# Designing an antibody Fv against Snakin-1

The target is Snakin-1: MKLIKVASALESPGALQPTVDCGNECSRRCADAGVQDRCLKYCGICCRLCKCVPSGTYGNKHECACYRDKLSSKGKPKCP

The starting Fv, with each chain numbered sequentially: VH: QVQLQESGPGLVAPSQSLSITCTVSGFSLTDDHVNWVRQPPGKGLEWLGMIHWGGNTQYNSALKSRLSISKDNSKSQVFLKMNSLHTDDTARYYCARKEPDGRTYWGQGTTVTVSS VL: DIVLTQSPASLSASVGETVTITCRASGNVFRLLAWYQQKQGKSPQLLVYYANKLFDGVPSRFSGSGSGTQYSLKINSLQPDDFGSYYCQHNFGRKTFGGGTKLEIK

Co-folded model of the target and the binder:
Amino acid sequence: MKLIKVASALESPGALQPTVDCGNECSRRCADAGVQDRCLKYCGICCRLCKCVPSGTYGNKHECACYRDKLSSKGKPKCP
Amino acid sequence: QVQLQESGPGLVAPSQSLSITCTVSGFSLTDDHVNWVRQPPGKGLEWLGMIHWGGNTQYNSALKSRLSISKDNSKSQVFLKMNSLHTDDTARYYCARKEPDGRTYWGQGTTVTVSS
Amino acid sequence: DIVLTQSPASLSASVGETVTITCRASGNVFRLLAWYQQKQGKSPQLLVYYANKLFDGVPSRFSGSGSGTQYSLKINSLQPDDFGSYYCQHNFGRKTFGGGTKLEIK
């Protein structure tokens, strides 16, 4: 019996277009946030615009240039 | 080398307050979160709380009214304070650094005994 | 708060056997699930993080798997050094631990 993690990755057929599940990605991203509702709000906005959320619960913004570069009206990073 | 070292009082009387200092090296407190965990003798691990790299805190719901976590970034120190100690608070207390991907580095822990 | 139910609570096995420990979460933890080993009198040692990633220096006979609410730690070819307690912990919000599994080597 194949391990679920390996079988799922190797056995997944079909030509599904890559999509970002912003709900799932932002739940992960905001797991350590001090103000979780605020994190989820802005992560959601940025994810919908950029179609990318950096890995981990913080940092790694180099993985998503759009997400990294969004600024608030006050000139500070918008995306958590 | 990432290192964390806890320093605490050892023996404390009931109803008093506990203060433990976690001194860190090999990383900046402005880059990563620090967690506090305790383990009563012969029992499992209990998460106490976390201080976010930006300074916000989260606490164990059952202990929130008695816990305070703070830090001094320039001294590389994180502080745990627990008020109104009871004998059930006897435990080994740990601090741990958590990286964004979930890697975690633990201190050796310090034993606190709450007894009259 | 998300509750982790870890099973079995205790387990006896012989050197060379393969064992599996499970951790069930009361809600989705988005693969933010870690496994620790703790030997008597020592600090917990991270084995696996993010469900299936081995921490540095951990032997490949340890492996983690799972997603959503169901996670497992598998230990192939048990060694005498594997005796101790094992804990799962989720890292989604308030970071609760499972109740632990005591592994005794016959």

All structures and binding effects described here are model predictions, not experimental findings.

## Heavy CDR3 and the surrounding loops

Round 1. If the binder takes on heavy P100N, its engagement with the target will likely be enhanced. The starting design cannot be placed confidently on the target. With asparagine, this position hydrogen bonds to target T57 and Y58 and rests against Y58. Proline has neither a backbone NH nor a polar side chain, so asparagine plausibly supplies the donors this target loop needs. This becomes the running best.

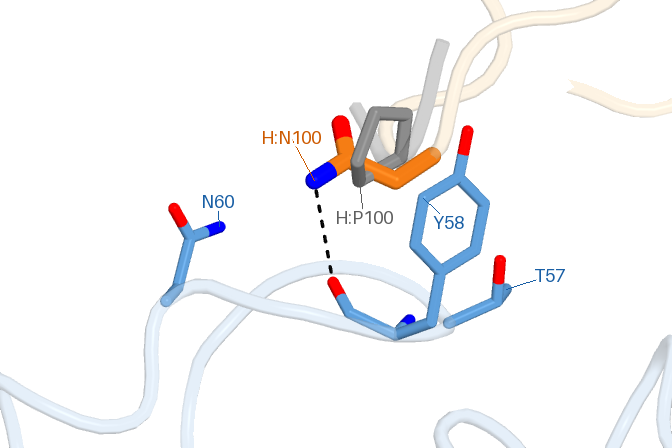
Heavy P100N, with the old side chain in gray, the new one in orange, and target T57, Y58 and N60 in blue. Each close-up shows one of several predicted models, with close polar atoms joined by dashes; the description keeps to bonds found in a majority of the models.

Round 2. The model suggests that heavy H52N + light F30Y leaves affinity higher than before. Heavy H52 only grazes target D32 and G34, whereas asparagine hydrogen bonds to the D32 backbone. Light Y30 keeps the contact with target S27 and extends to G23 on the same helix. Elsewhere, heavy K98, light L32 and light F92 settle against target D32, S27 and L40 respectively, while light G93 loses its backbone hydrogen bond with target A31. Either replacement could be responsible, and both are carried forward.

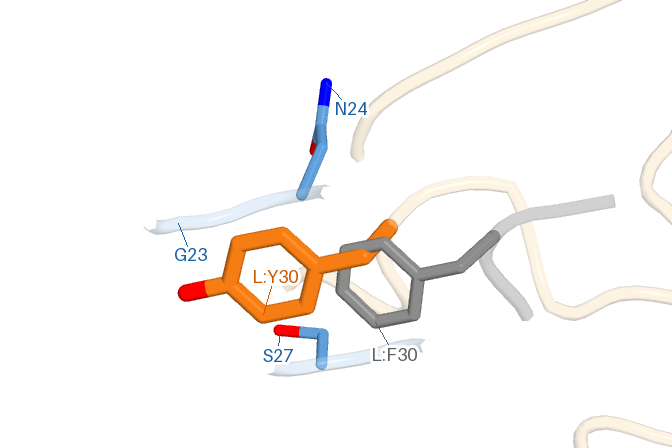
Light F30Y beside target G23, N24 and S27.

Round 3. Here heavy N100L + light G93S is examined, and predicted binding is greatly diminished. The model no longer finds a reliable placement. Leucine cannot reproduce the side-chain hydrogen bonds from heavy N100 to target T57 and Y58, and serine adds bulk where light G93 skims target A31 and Q36. Either could matter, and neither is kept.

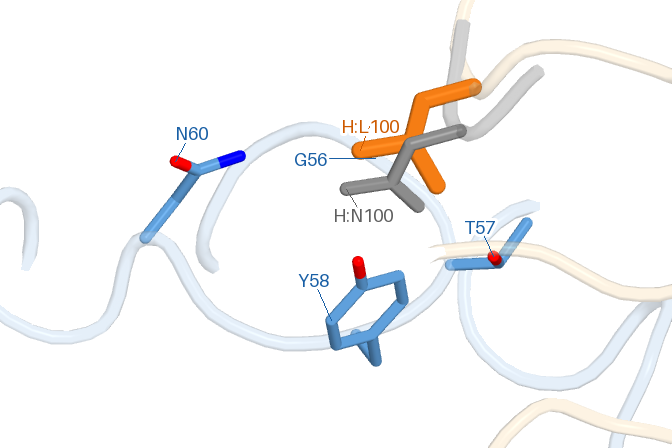
Heavy N100L laid onto the earlier design's pose, with target G56, T57, Y58 and N60.

Round 4. The change is heavy N100P, and the predicted hold on the target is far looser. Asparagine lies against target G56 and Y58 and hydrogen bonds to T57 and Y58; with proline restored, no convincing complex forms. The round 2 replacements evidently cannot compensate, so heavy N100 stays.

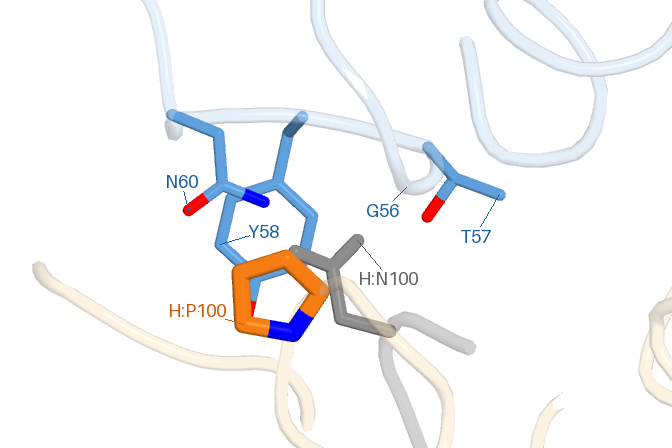
Heavy N100P beside target G56, T57, Y58 and N60.

Round 5. With light Y30L, engagement will likely be impaired. Tyrosine covers target G23 and S27, while the leucine variant has no dependable placement. A flat ring probably fits over these small helix residues better than a shorter, branched side chain does. The running best keeps tyrosine.

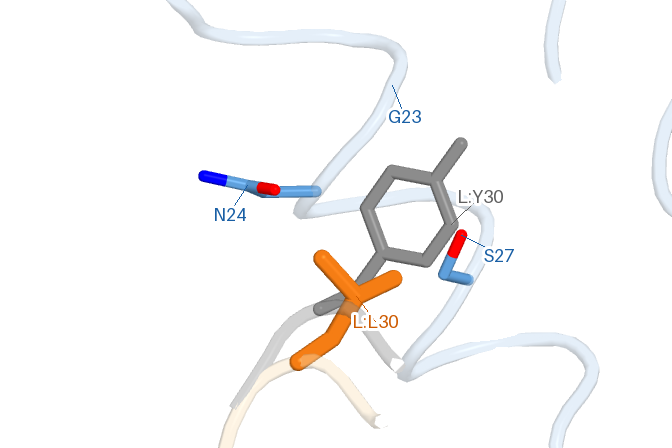
Light Y30L beside target G23, N24 and S27.

Round 6. The model suggests that heavy D31M leaves affinity about where it was. Both residues hydrogen bond to target Y58 through their backbone, which may explain why the side chain matters little in this design. Heavy N56 picks up a contact with target G34, but the replacement is not adopted.

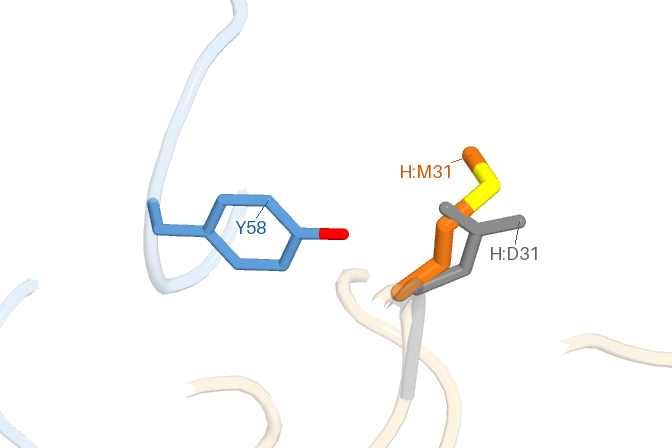
Heavy D31M beside target Y58.

Round 7. Next comes heavy N100D + light L32F, which sharply diminishes predicted binding. The binder's position becomes uncertain. Aspartate resembles asparagine in shape, but it is charged and its side chain cannot donate hydrogen bonds. Phenylalanine may be too large where light L32 meets target S27 and R28. The two effects cannot be separated, and the pair is dropped.

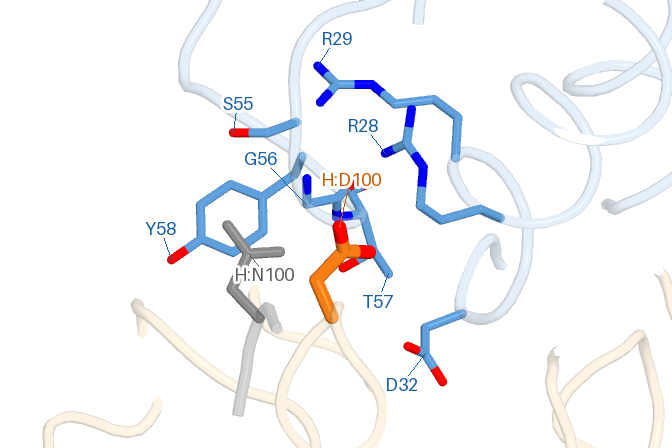
Heavy N100D laid onto the earlier design's pose, with target residues including R28, D32, T57 and Y58.

## Around target Y58, R28 and D32

Round 8. The change is heavy W53H + light N52D, and the modelled hold is tighter. Histidine sits against target Y58 just as tryptophan does, so the smaller ring seems sufficient. Light position 52 makes no lasting target contact in either form, but nearby light Y50 now meets target R28. Added negative charge might suit this arginine-bearing surface, though the contacts do not show which replacement helps. Both enter the running best.

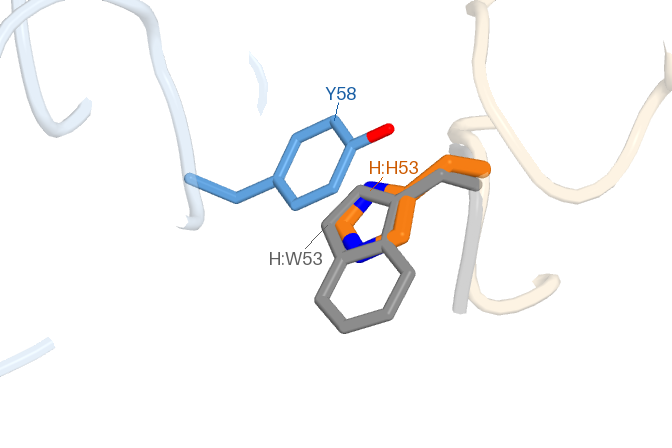
Heavy W53H beside target Y58.

Round 9. If the binder takes on light L32I + light G93A, engagement will likely be severely impaired. The binder docks differently: light residue 32 leaves target S27 and R28 for R48, and light residue 93 moves from the edge of target A31 and Q36 to L40. Both replacements look conservative, but branching near the backbone or the loss of glycine's flexibility could spoil a close fit. Neither is kept.

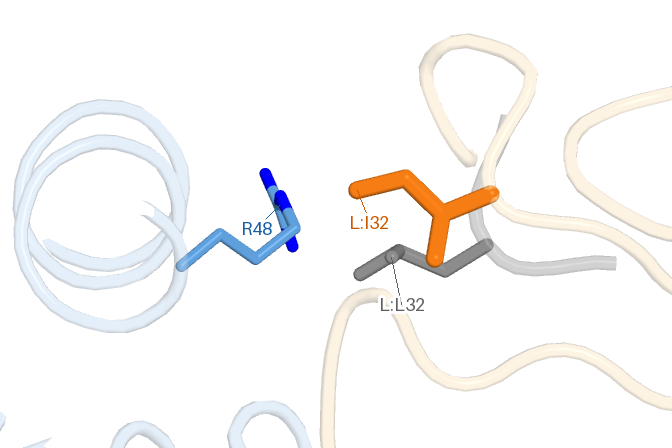
Light L32I near target R48, with the old binder laid onto the new pose.

Round 10. The model suggests that heavy K98H leaves affinity far lower than before. Lysine lies along target D32 and forms a salt bridge with it. Histidine, shorter and mostly neutral, makes no persistent contact, which points to a need for reach and positive charge. Light F92 also loses target L40, and light K95 loses its hydrogen bond to the target A31 backbone. Lysine stays.

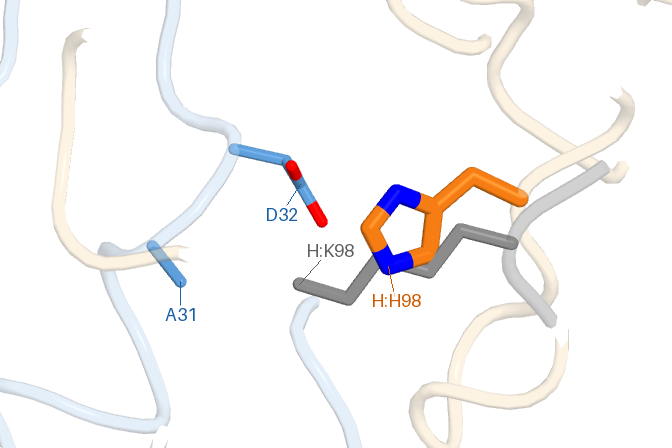
Heavy K98H beside target A31 and D32.

Round 11. Here light L32Q is examined, and computed binding is greatly diminished. Leucine nestles against target S27 and R28, whereas glutamine finds no stable partner and the binding arrangement shifts. This single replacement shows that the position matters in its own right, probably because a nonpolar side chain of leucine's shape suits that helix face. Leucine is retained.

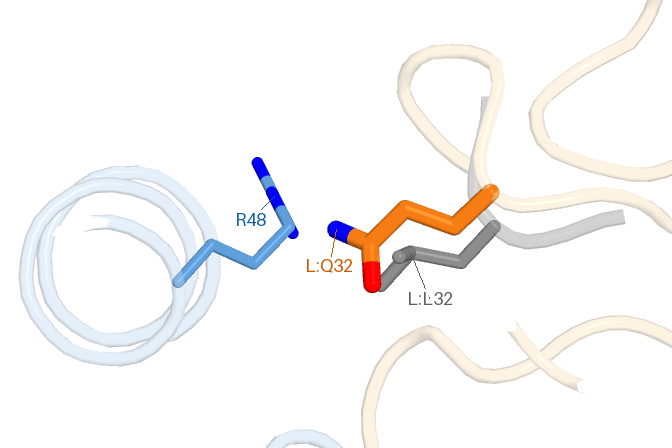
Light L32Q with target R48, the old binder laid onto the new pose.

Round 12. The change is heavy M50K, and the expected hold is far looser. Methionine presses against target D32, and with lysine the model cannot settle on a complex. A positive charge beside aspartate sounds attractive, but heavy K98 already pairs with it. Another lysine may be costly to bury and may repel the first. Methionine remains.

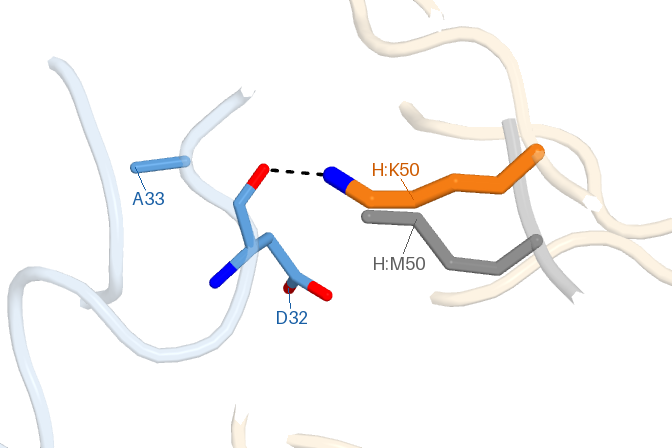
Heavy M50K beside target D32 and A33.

Round 13. With heavy H33M + heavy N56S, engagement will likely be impaired. Heavy H33 spans target D32 and Y58 and hydrogen bonds to T57, while methionine retains only the D32 contact. Serine merely brushes target G34, where heavy N56 sits firmly, and light Y50 loses target R28. Both replacements thin the interface, so either may contribute. The running best is unchanged.

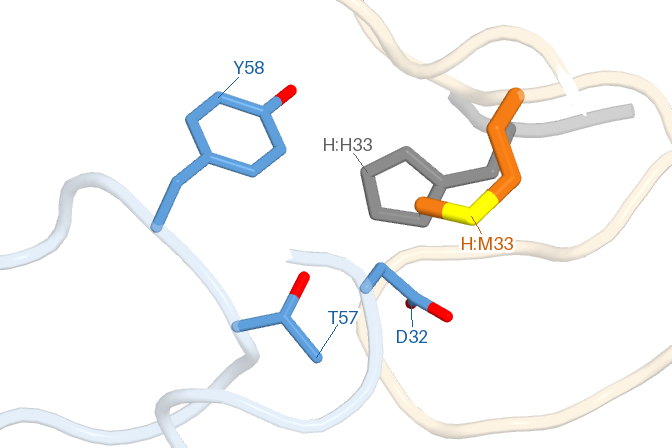
Heavy H33M beside target D32, T57 and Y58.

Round 14. The model suggests that heavy D31M, tried on the current running best, leaves affinity far lower than before. Heavy D31 still uses its backbone to bond to target Y58, but now the methionine variant cannot be placed reliably. The background differs from round 6 only by heavy W53H + light N52D, so tolerance may depend on context. The contacts do not explain the difference. Aspartate stays.

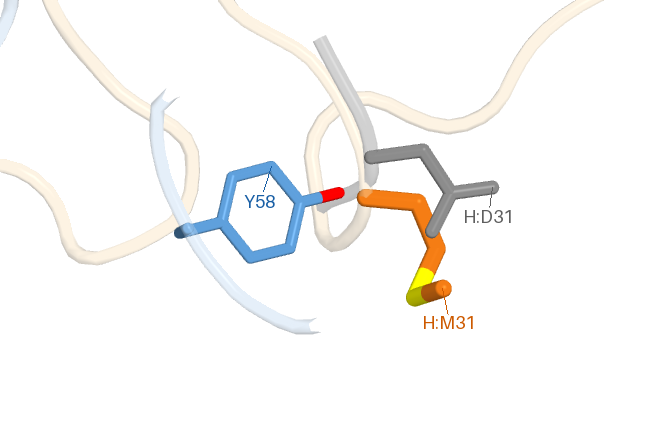
Heavy D31M laid onto the earlier design's pose, with target Y58.

## Light CDR3 and the loop around target A31

Round 15. Here light N91I is examined, and predicted binding is enhanced. Asparagine only skims target A31 and D32, and isoleucine only skims A31, so the benefit looks indirect. Light F92 now contacts target A31, light G93 regains its backbone hydrogen bond there, and heavy Q58 bonds to the target G34 backbone. Heavy N100 gives up its backbone-to-backbone bond with target T57. Isoleucine may seat light CDR3 more favorably, and it joins the running best.

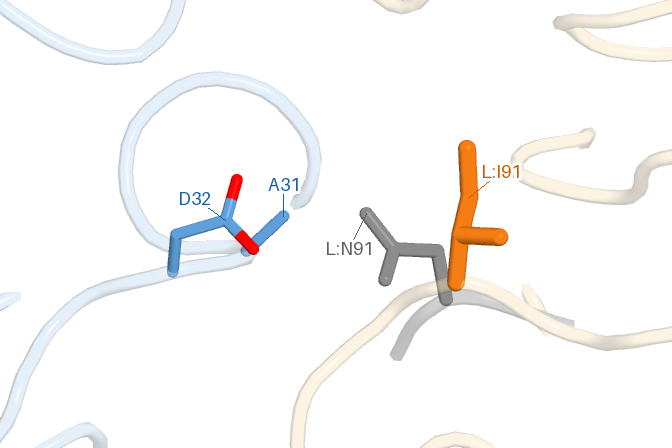
Light N91I beside target A31 and D32.

Round 16. The change is heavy H33N + light Y30F, and the predicted hold is about the same. Heavy N33 trades histidine's contacts with target T57 and Y58 for a hydrogen bond to D32. Light F30 keeps target N24 and S27 but not G23. Heavy K98 loses its close fit against target D32, and light F92 and K95 lose contacts with target A31. The new bond and the retained ring may offset these losses. The pair is not carried forward.

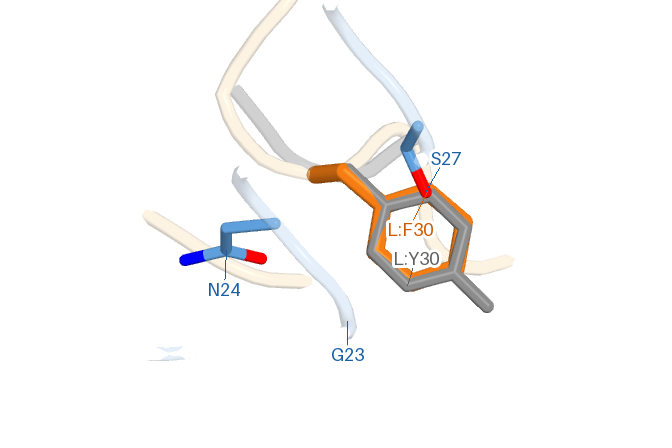
Light Y30F beside target G23, N24 and S27.

Round 17. If the binder takes on heavy Q58N + light F92A, engagement will likely be enhanced. Heavy Q58 hydrogen bonds to the backbone of target A33 and G34, which the shorter asparagine hardly reaches. Light F92 touches target S27, A31, Q36 and L40, while alanine keeps only A31. Heavy N56 and light Y50 also release target G34 and R28 respectively. These losses do not explain the gain, although smaller side chains might relieve crowding. Both replacements enter the running best.

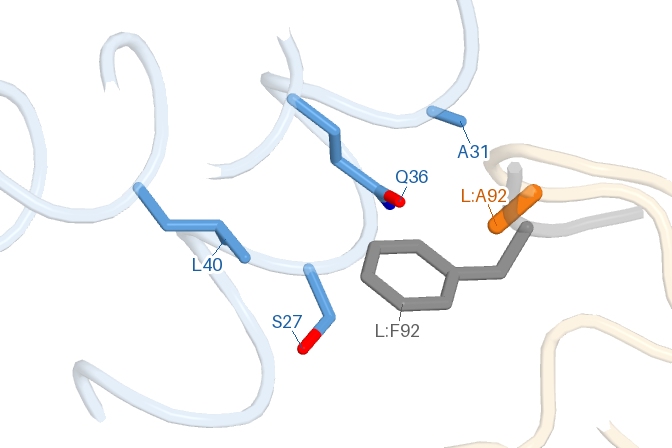
Light F92A beside target S27, A31, Q36 and L40.

Round 18. The model suggests that heavy K98R + heavy T104I leaves affinity roughly where it was. Arginine preserves both the packing and the salt bridge with target D32, consistent with a need for a long, positive side chain. Heavy position 104 has no sustained target contact either way. Neither replacement is adopted.

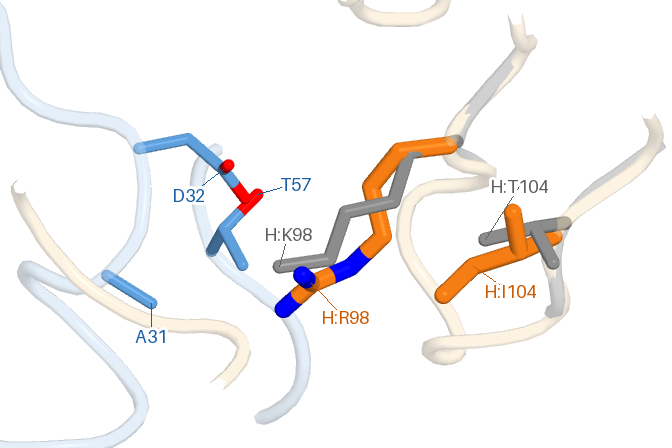
Heavy K98R + heavy T104I with target A31, D32 and T57.

## The whole interface

The overall best is the round 17 design, predicted to bind far better than the start. It carries heavy H52N + W53H + Q58N + P100N and light F30Y + N52D + N91I + F92A.

Its sequence is: VH: QVQLQESGPGLVAPSQSLSITCTVSGFSLTDDHVNWVRQPPGKGLEWLGMINHGGNTNYNSALKSRLSISKDNSKSQVFLKMNSLHTDDTARYYCARKENDGRTYWGQGTTVTVSS VL: DIVLTQSPASLSASVGETVTITCRASGNVYRLLAWYQQKQGKSPQLLVYYADKLFDGVPSRFSGSGSGTQYSLKINSLQPDDFGSYYCQHIAGRKTFGGGTKLEIK

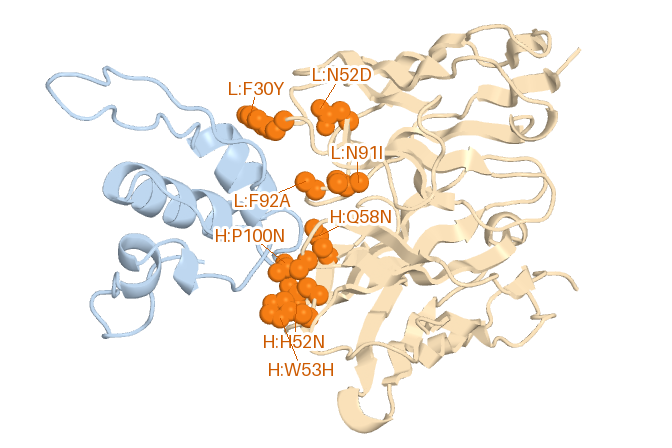
The final complex, with the target in pale blue, the binder in pale orange, and side chains that differ from the start as orange spheres.

The predictions favor a binder that surrounds target D32. Heavy K98 and light K95 supply salt bridges, heavy M50 and H33 supply packing, and heavy N52 bonds to its backbone. Heavy position 98 appears to need lysine or arginine, while heavy position 50 does much better with neutral methionine than with another lysine.

At target G56 to Y58, they favor asparagine at heavy position 100 for its hydrogen bonds, supported by a ring at heavy position 53 and the backbone of heavy D31. Along the target helix from G23 to R28, they favor an aromatic residue at light position 30 and leucine at light position 32. Beside target A31, the preferred light CDR3 has I91 followed by the small A92 and G93, though only the isoleucine is tested alone.

The predictions argue against proline at heavy position 100, histidine at heavy 98, lysine at heavy 50, leucine at light 30 and glutamine at light 32. Every other tested design that replaces heavy N100, light L32 or light G93 also fares far worse in the model. Finally, more contacts need not mean tighter predicted binding, and a replacement tolerated in one design, such as heavy D31M, needs checking again once the background changes.